Student: What is the target, and where does the binder sit?

Tutor: The target is KdsC, the 3-deoxy-D-manno-octulosonate 8-phosphate phosphatase. The site brings its N-terminal helix together with helices, loops and a bit of strand from much later in the chain.

Student: Here is the target sequence: MASYALLEQARHLQALVLDVDGILSDGFVTLTNSGDEIKSFDIRDGLGMKLAQQAGMKVIIITGRKSNIVEKRMSDLGVDLVFQGREDKGSALREACAQFNILPSDCLYMGDDWPDLSAFAIAGMSVTVPNGHEEVRRRAHLVTQSMGGRGAVREVCDMLLIAKGIYQELLEKYLAVPH

And here is the starting design, a helical minibinder of 67 residues: MTDEEFAELKEEHFELTRKIFSFMYKVYLAHKRGGEPSEEDAAEYERAIARKKEVKRMLEEEERRRQ

What kind of evidence do we have?

Tutor: Every structure and outcome here is a computed prediction, and none is an experimental measurement. Each mutant is compared with the reference, meaning the best design so far.

Student: What does H31L/E46M do to the starting design?

Tutor: H31, on the binder's first helix, rests against target I162 and Y167, while E46, on the second, grazes target Y4 and A5. The mutant ranks lower. M46 reaches target L6, but binder V27 loses that contact, and L31 gives up target Y167. The lost packing may outweigh the gain.

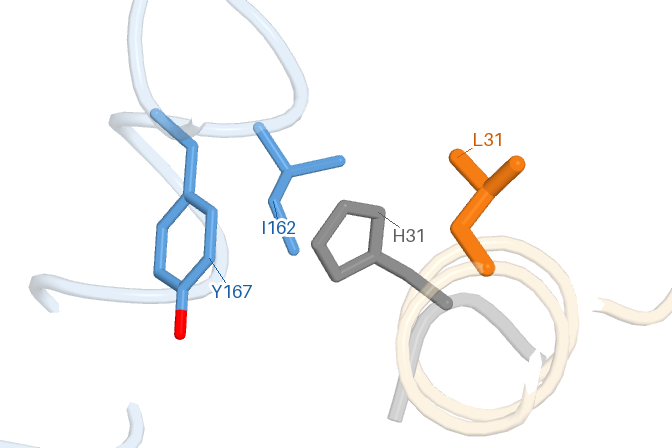
H31L beside target I162 and Y167, with the old side chain gray, the new one orange and target residues blue. The close-ups each come from a single predicted structure, whose polar contacts are dashed; a bond that most other predictions lack is treated as absent in the text.

Student: What about T17N/R18M?

Tutor: Both original residues touch target H141, and R18 hydrogen-bonds to the backbone of target R138 and A140. Predicted binding is reduced. Both replacements still meet H141, but methionine cannot donate arginine's hydrogen bonds, a likely cost.

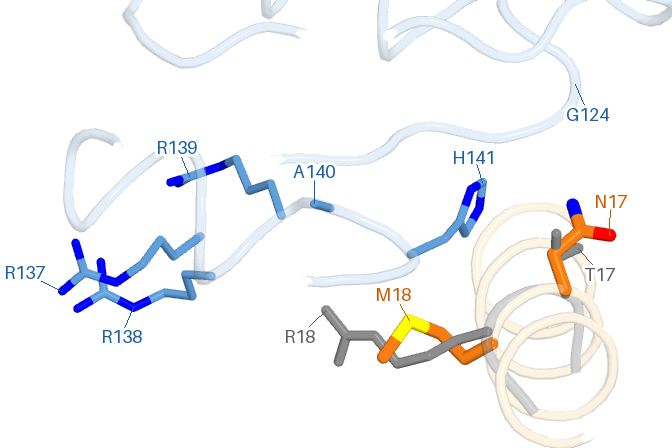
T17N/R18M near target R138, A140 and H141.

Student: And T17L/Y25L?

Tutor: T17 lies against target H141. Y25 contacts target L142, Q145, E155 and M159, and hydrogen-bonds to E155. This mutant is expected to be a much weaker binder. L17 keeps its neighbor, but L25 loses target E155 and M159, and binder Y45 loses its bond to the target A5 backbone. Leucine may be too short to stand in for the ring.

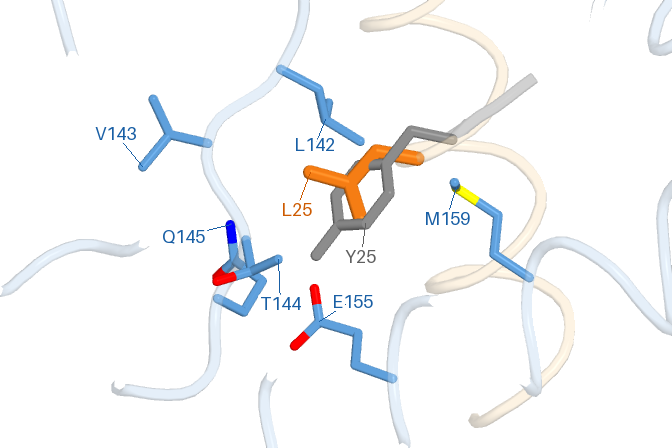
Y25L with target L142, Q145, E155 and M159.

Student: How does F21Y/I49Y fare?

Tutor: F21 sits against target M125 and H141, and I49, on the second helix, against target Q9. Predicted binding is improved, and this becomes the reference. Y21 keeps the same partners, while Y49 adds target A5. Broader coverage of the target's N-terminal helix may help, though neither replacement is tested alone.

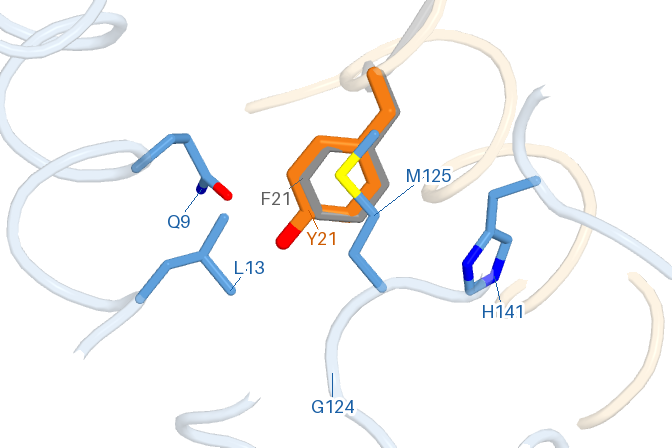
F21Y beside target M125 and H141.

Student: What happens with L29R/H31E?

Tutor: L29 only brushes target Q145, whereas H31 leans on target I162 and Y167. The pair is predicted to destabilize the complex greatly. No reliable binding arrangement emerges, so contacts cannot tell us why.

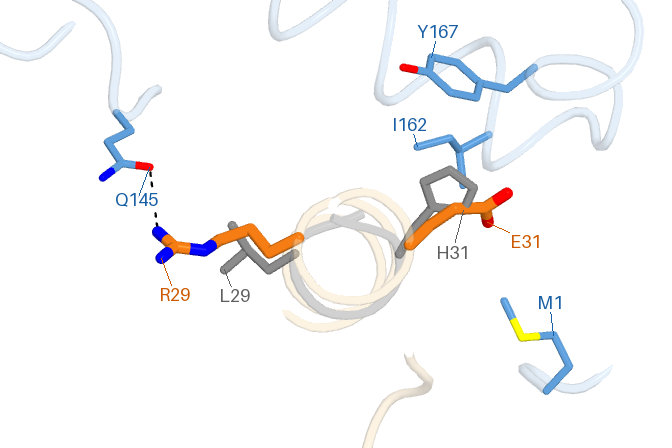
L29R/H31E with target Q145, I162 and Y167.

Student: What of I20T/Y25F?

Tutor: I20 touches target Q9, and Y25 offers its hydroxyl to target E155. The mutant ranks higher and is carried forward. T20 now hydrogen-bonds to Q9, and F25 keeps the ring's packing without the hydroxyl. Binder Y21 and M24 also settle against target Q9, with Y21 trading target H141 for L13. A small polar side chain plausibly suits the glutamine's amide, although the credit cannot be divided.

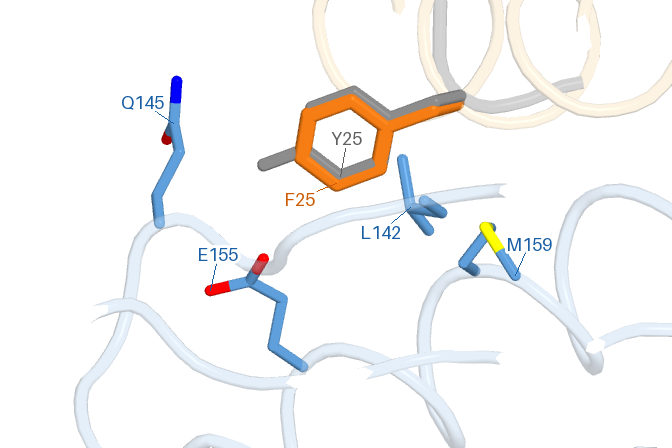
Y25F among target L142, Q145, E155 and M159.

Student: Suppose we make T20I/Y21F?

Tutor: T20 bonds to target Q9, and Y21 contacts target Q9, L13 and M125. Predicted binding is sharply reduced. I20 touches Q9 without bonding, binder F21 and M24 lose contact with it, and Y45 loses its hydrogen bond there. The removed hydroxyls may support a whole cluster around that glutamine.

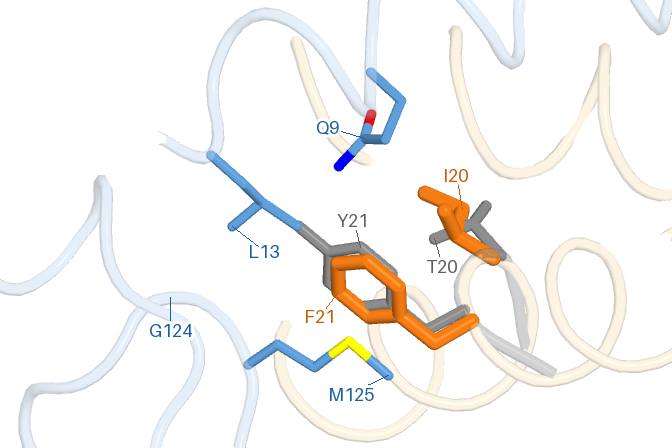
T20I/Y21F near target Q9, L13 and M125.

Student: And T17L by itself?

Tutor: T17 rests on target H141. The replacement is predicted to be helpful and joins the reference. L17 keeps that contact, and binder Y21 returns from target L13 to H141. Leucine probably gives the histidine ring a better nonpolar surface. This suggests Y25L was the trouble in T17L/Y25L, though the background differed.

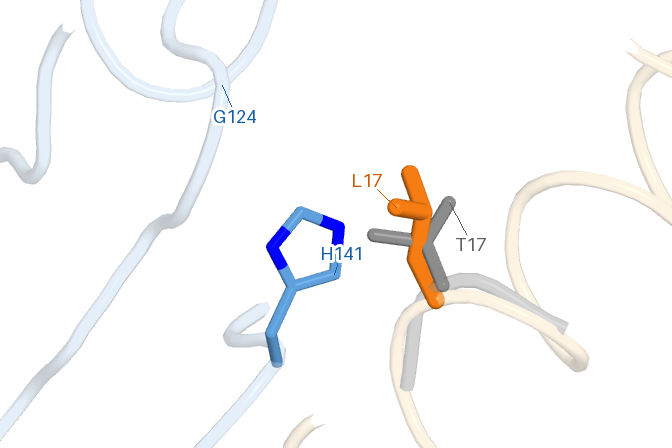
T17L beside target G124 and H141.

Student: How about V27F/L29Y?

Tutor: V27 meets target L6, and L29 skims target Q145. The mutant ranks far lower and cannot be placed on the target with confidence. Crowding by the larger rings is only a guess.

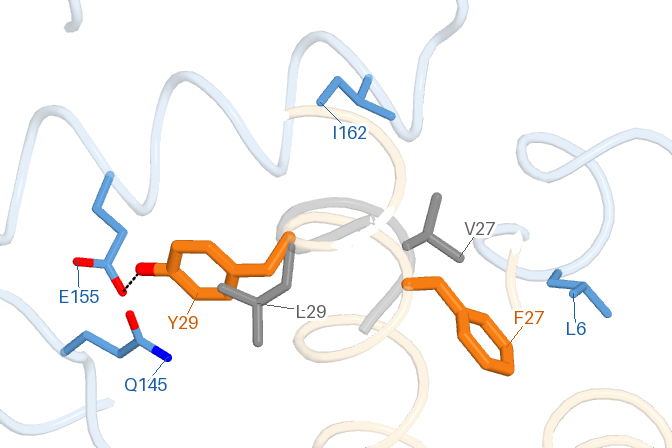
V27F/L29Y with target L6 and Q145.

Student: What does F14H/T20I give?

Tutor: F14 lies across target R139 and H141, and T20 bonds to target Q9. A much weaker binder is expected. H14 gains a hydrogen bond to the R139 backbone, and binder Y21 gains bonds too, but F14's packing disappears. As with the earlier T20I, binder positions 20 and 45 stop bonding to target Q9. New hydrogen bonds apparently need not repay what is lost.

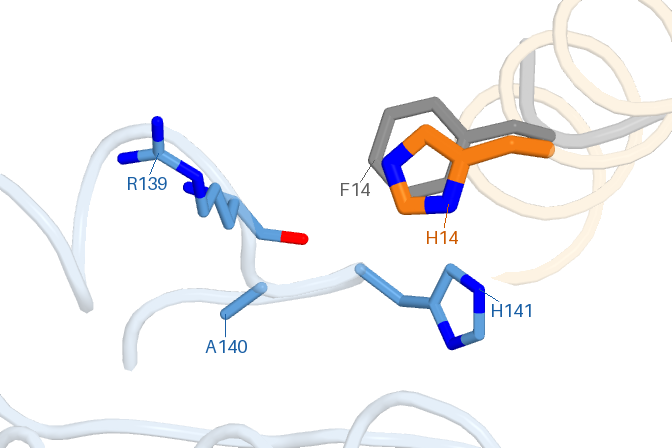
F14H near target R139, A140 and H141.

Student: What about R18S?

Tutor: R18 bonds to the backbone of target R138 and A140 and lies along H141. The replacement is predicted to be very harmful. Serine still touches H141, but the bonds vanish and the binder shifts, drawing its L17 and Y21 off that histidine. Arginine's long reach seems to anchor this end.

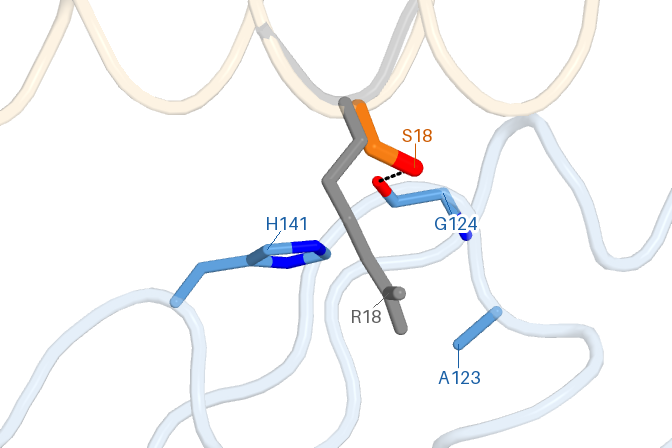
R18S near target G124 and H141, with the old binder laid onto the new pose.

Student: And F25L/Y28Q?

Tutor: Both rings contact target E155 and M159. F25 also covers target L142 and Q145, and Y28 covers target D158 and I162. Predicted binding is greatly reduced, with no trustworthy pose to inspect. Losing so much aromatic surface is a plausible cause.

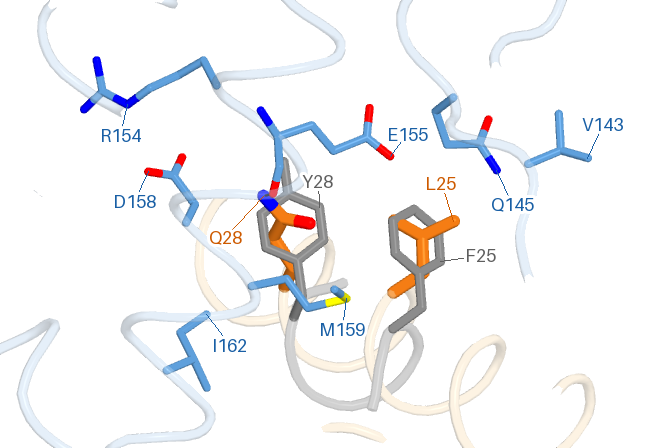
F25L/Y28Q with target Q145, E155, D158, M159 and I162.

Student: Where does K32Y/K52H land?

Tutor: K32 and K52 make only glancing contact with target Q145 and Q9, respectively. It ranks far below the reference. Neither new residue touches the target consistently, and binder M24 loses target Q9. These contacts do little to explain so large a drop.

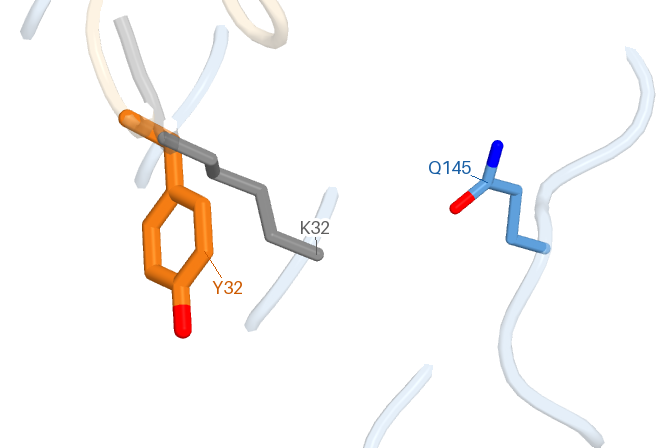
K32Y near target Q145.

Student: What follows from Y21H?

Tutor: Y21 spans target Q9, M125 and H141. The replacement is predicted to destabilize the complex severely. H21 keeps the last two and hydrogen-bonds to H141, but it leaves Q9, and binder T20 loses its bond there. The smaller ring probably cannot bridge both sides of the site.

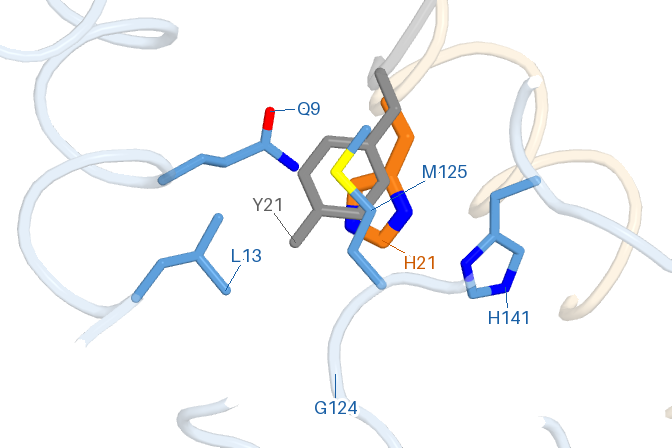
Y21H among target Q9, M125 and H141.

Student: How does R18T compare?

Tutor: R18 holds the target backbone at R138 and A140, next to H141. This is expected to be a far weaker binder. Threonine makes neither bond and scarcely reaches H141, while binder M24 and F25 lose some packing. Like methionine and serine, it lacks the long-reaching donor group this spot appears to need.

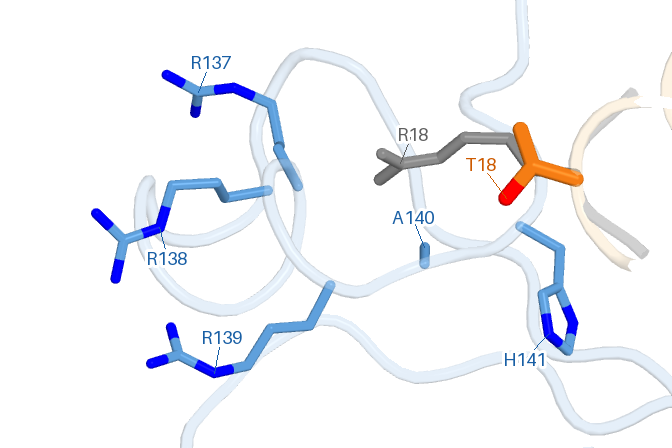
R18T beside target R138, A140 and H141.

Student: What about F25D/Y45N?

Tutor: F25 covers target L142, Q145, E155 and M159. Y45 lies on target A5 and L6, bonding to their backbone and to Q9. Predicted binding is reduced. D25 packs only against target L142 and brings a negative charge near E155, while N45 hardly reaches the target. Repulsion and lost packing may both contribute.

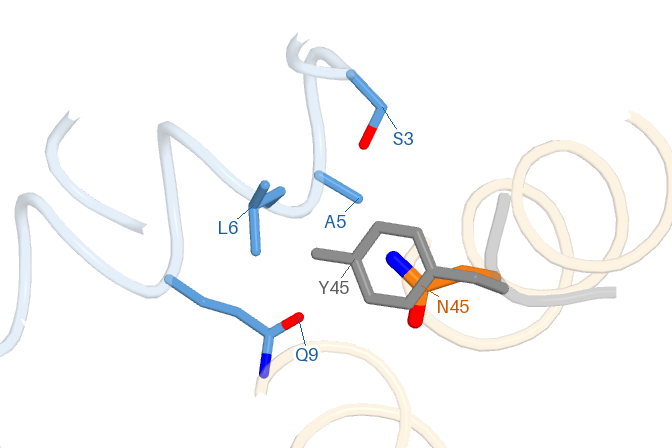
Y45N with target S3, A5, L6 and Q9.

Student: And K32Q/Y49R?

Tutor: K32 grazes target Q145. Y49 lies against target A5, E8 and Q9, hydrogen-bonding to E8. The pair is predicted to be strongly harmful. R49 forms a salt bridge with E8 but loses the ring's packing, Q32 finds no lasting partner, and binder M24 loses target L6, Q9 and A163. A charge pair may be a poor substitute for the ring, though removing K32 could also matter.

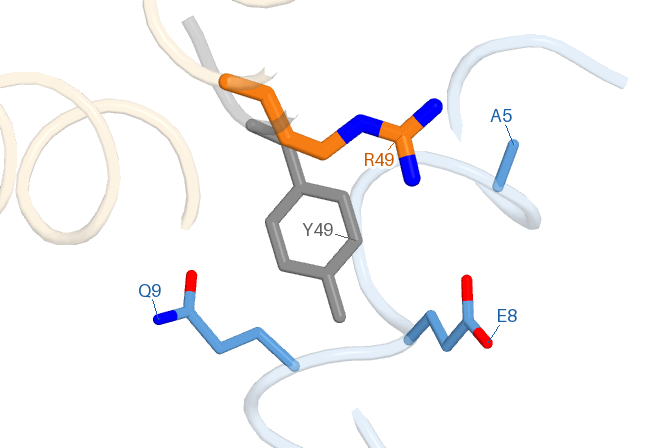
Y49R beside target A5, E8 and Q9.

Student: Which design is best overall?

Tutor: The one carrying T17L/I20T/F21Y/Y25F/I49Y. It ranks far higher than the start, and its interface is predicted with confidence. Its sequence is: MTDEEFAELKEEHFELLRKTYSFMFKVYLAHKRGGEPSEEDAAEYERAYARKKEVKRMLEEEERRRQ

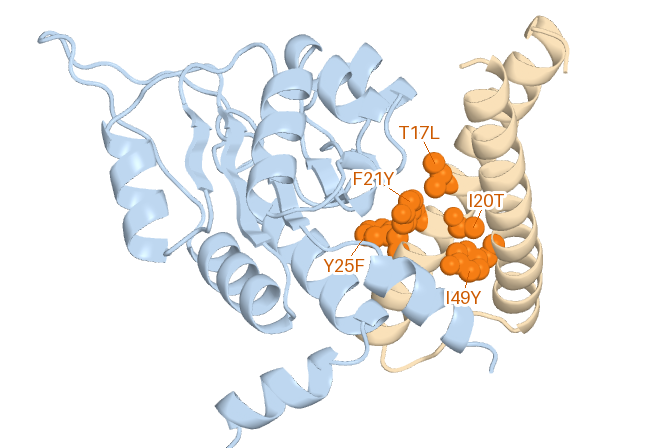
The final complex, with the target pale blue, the binder pale orange and side chains that differ from the start as orange spheres.

Student: So what does this target want from a binder?

Tutor: Around target H141, the predictions favor nonpolar packing from binder F14 and L17, with R18 bonding to the nearby target backbone. Around target Q9, they favor a small hydrogen-bonding residue at binder position 20 and a tyrosine at 21 that reaches across to target M125 and H141.

Further along the binder's first helix, they favor M24 and V27 against target L6, aromatic rings at 25 and 28 over target E155 and M159, and H31 beside target I162 and Y167. From the second helix, Y45 and Y49 combine packing with hydrogen bonds to the target's N-terminal helix, and K53 pairs with target E8.

The evidence is cleanest at binder positions 17, 18 and 21, where replacements appear alone. It argues for leucine at 17 and against shortening R18 or shrinking Y21 to histidine. Paired replacements suggest avoiding isoleucine at 20, a negative charge at 25, and loss of the rings at 25, 28, 45 and 49. Even the binder's peripheral positions deserve care, since every mutant that alters L29, K32 or K52 is predicted to bind much more weakly.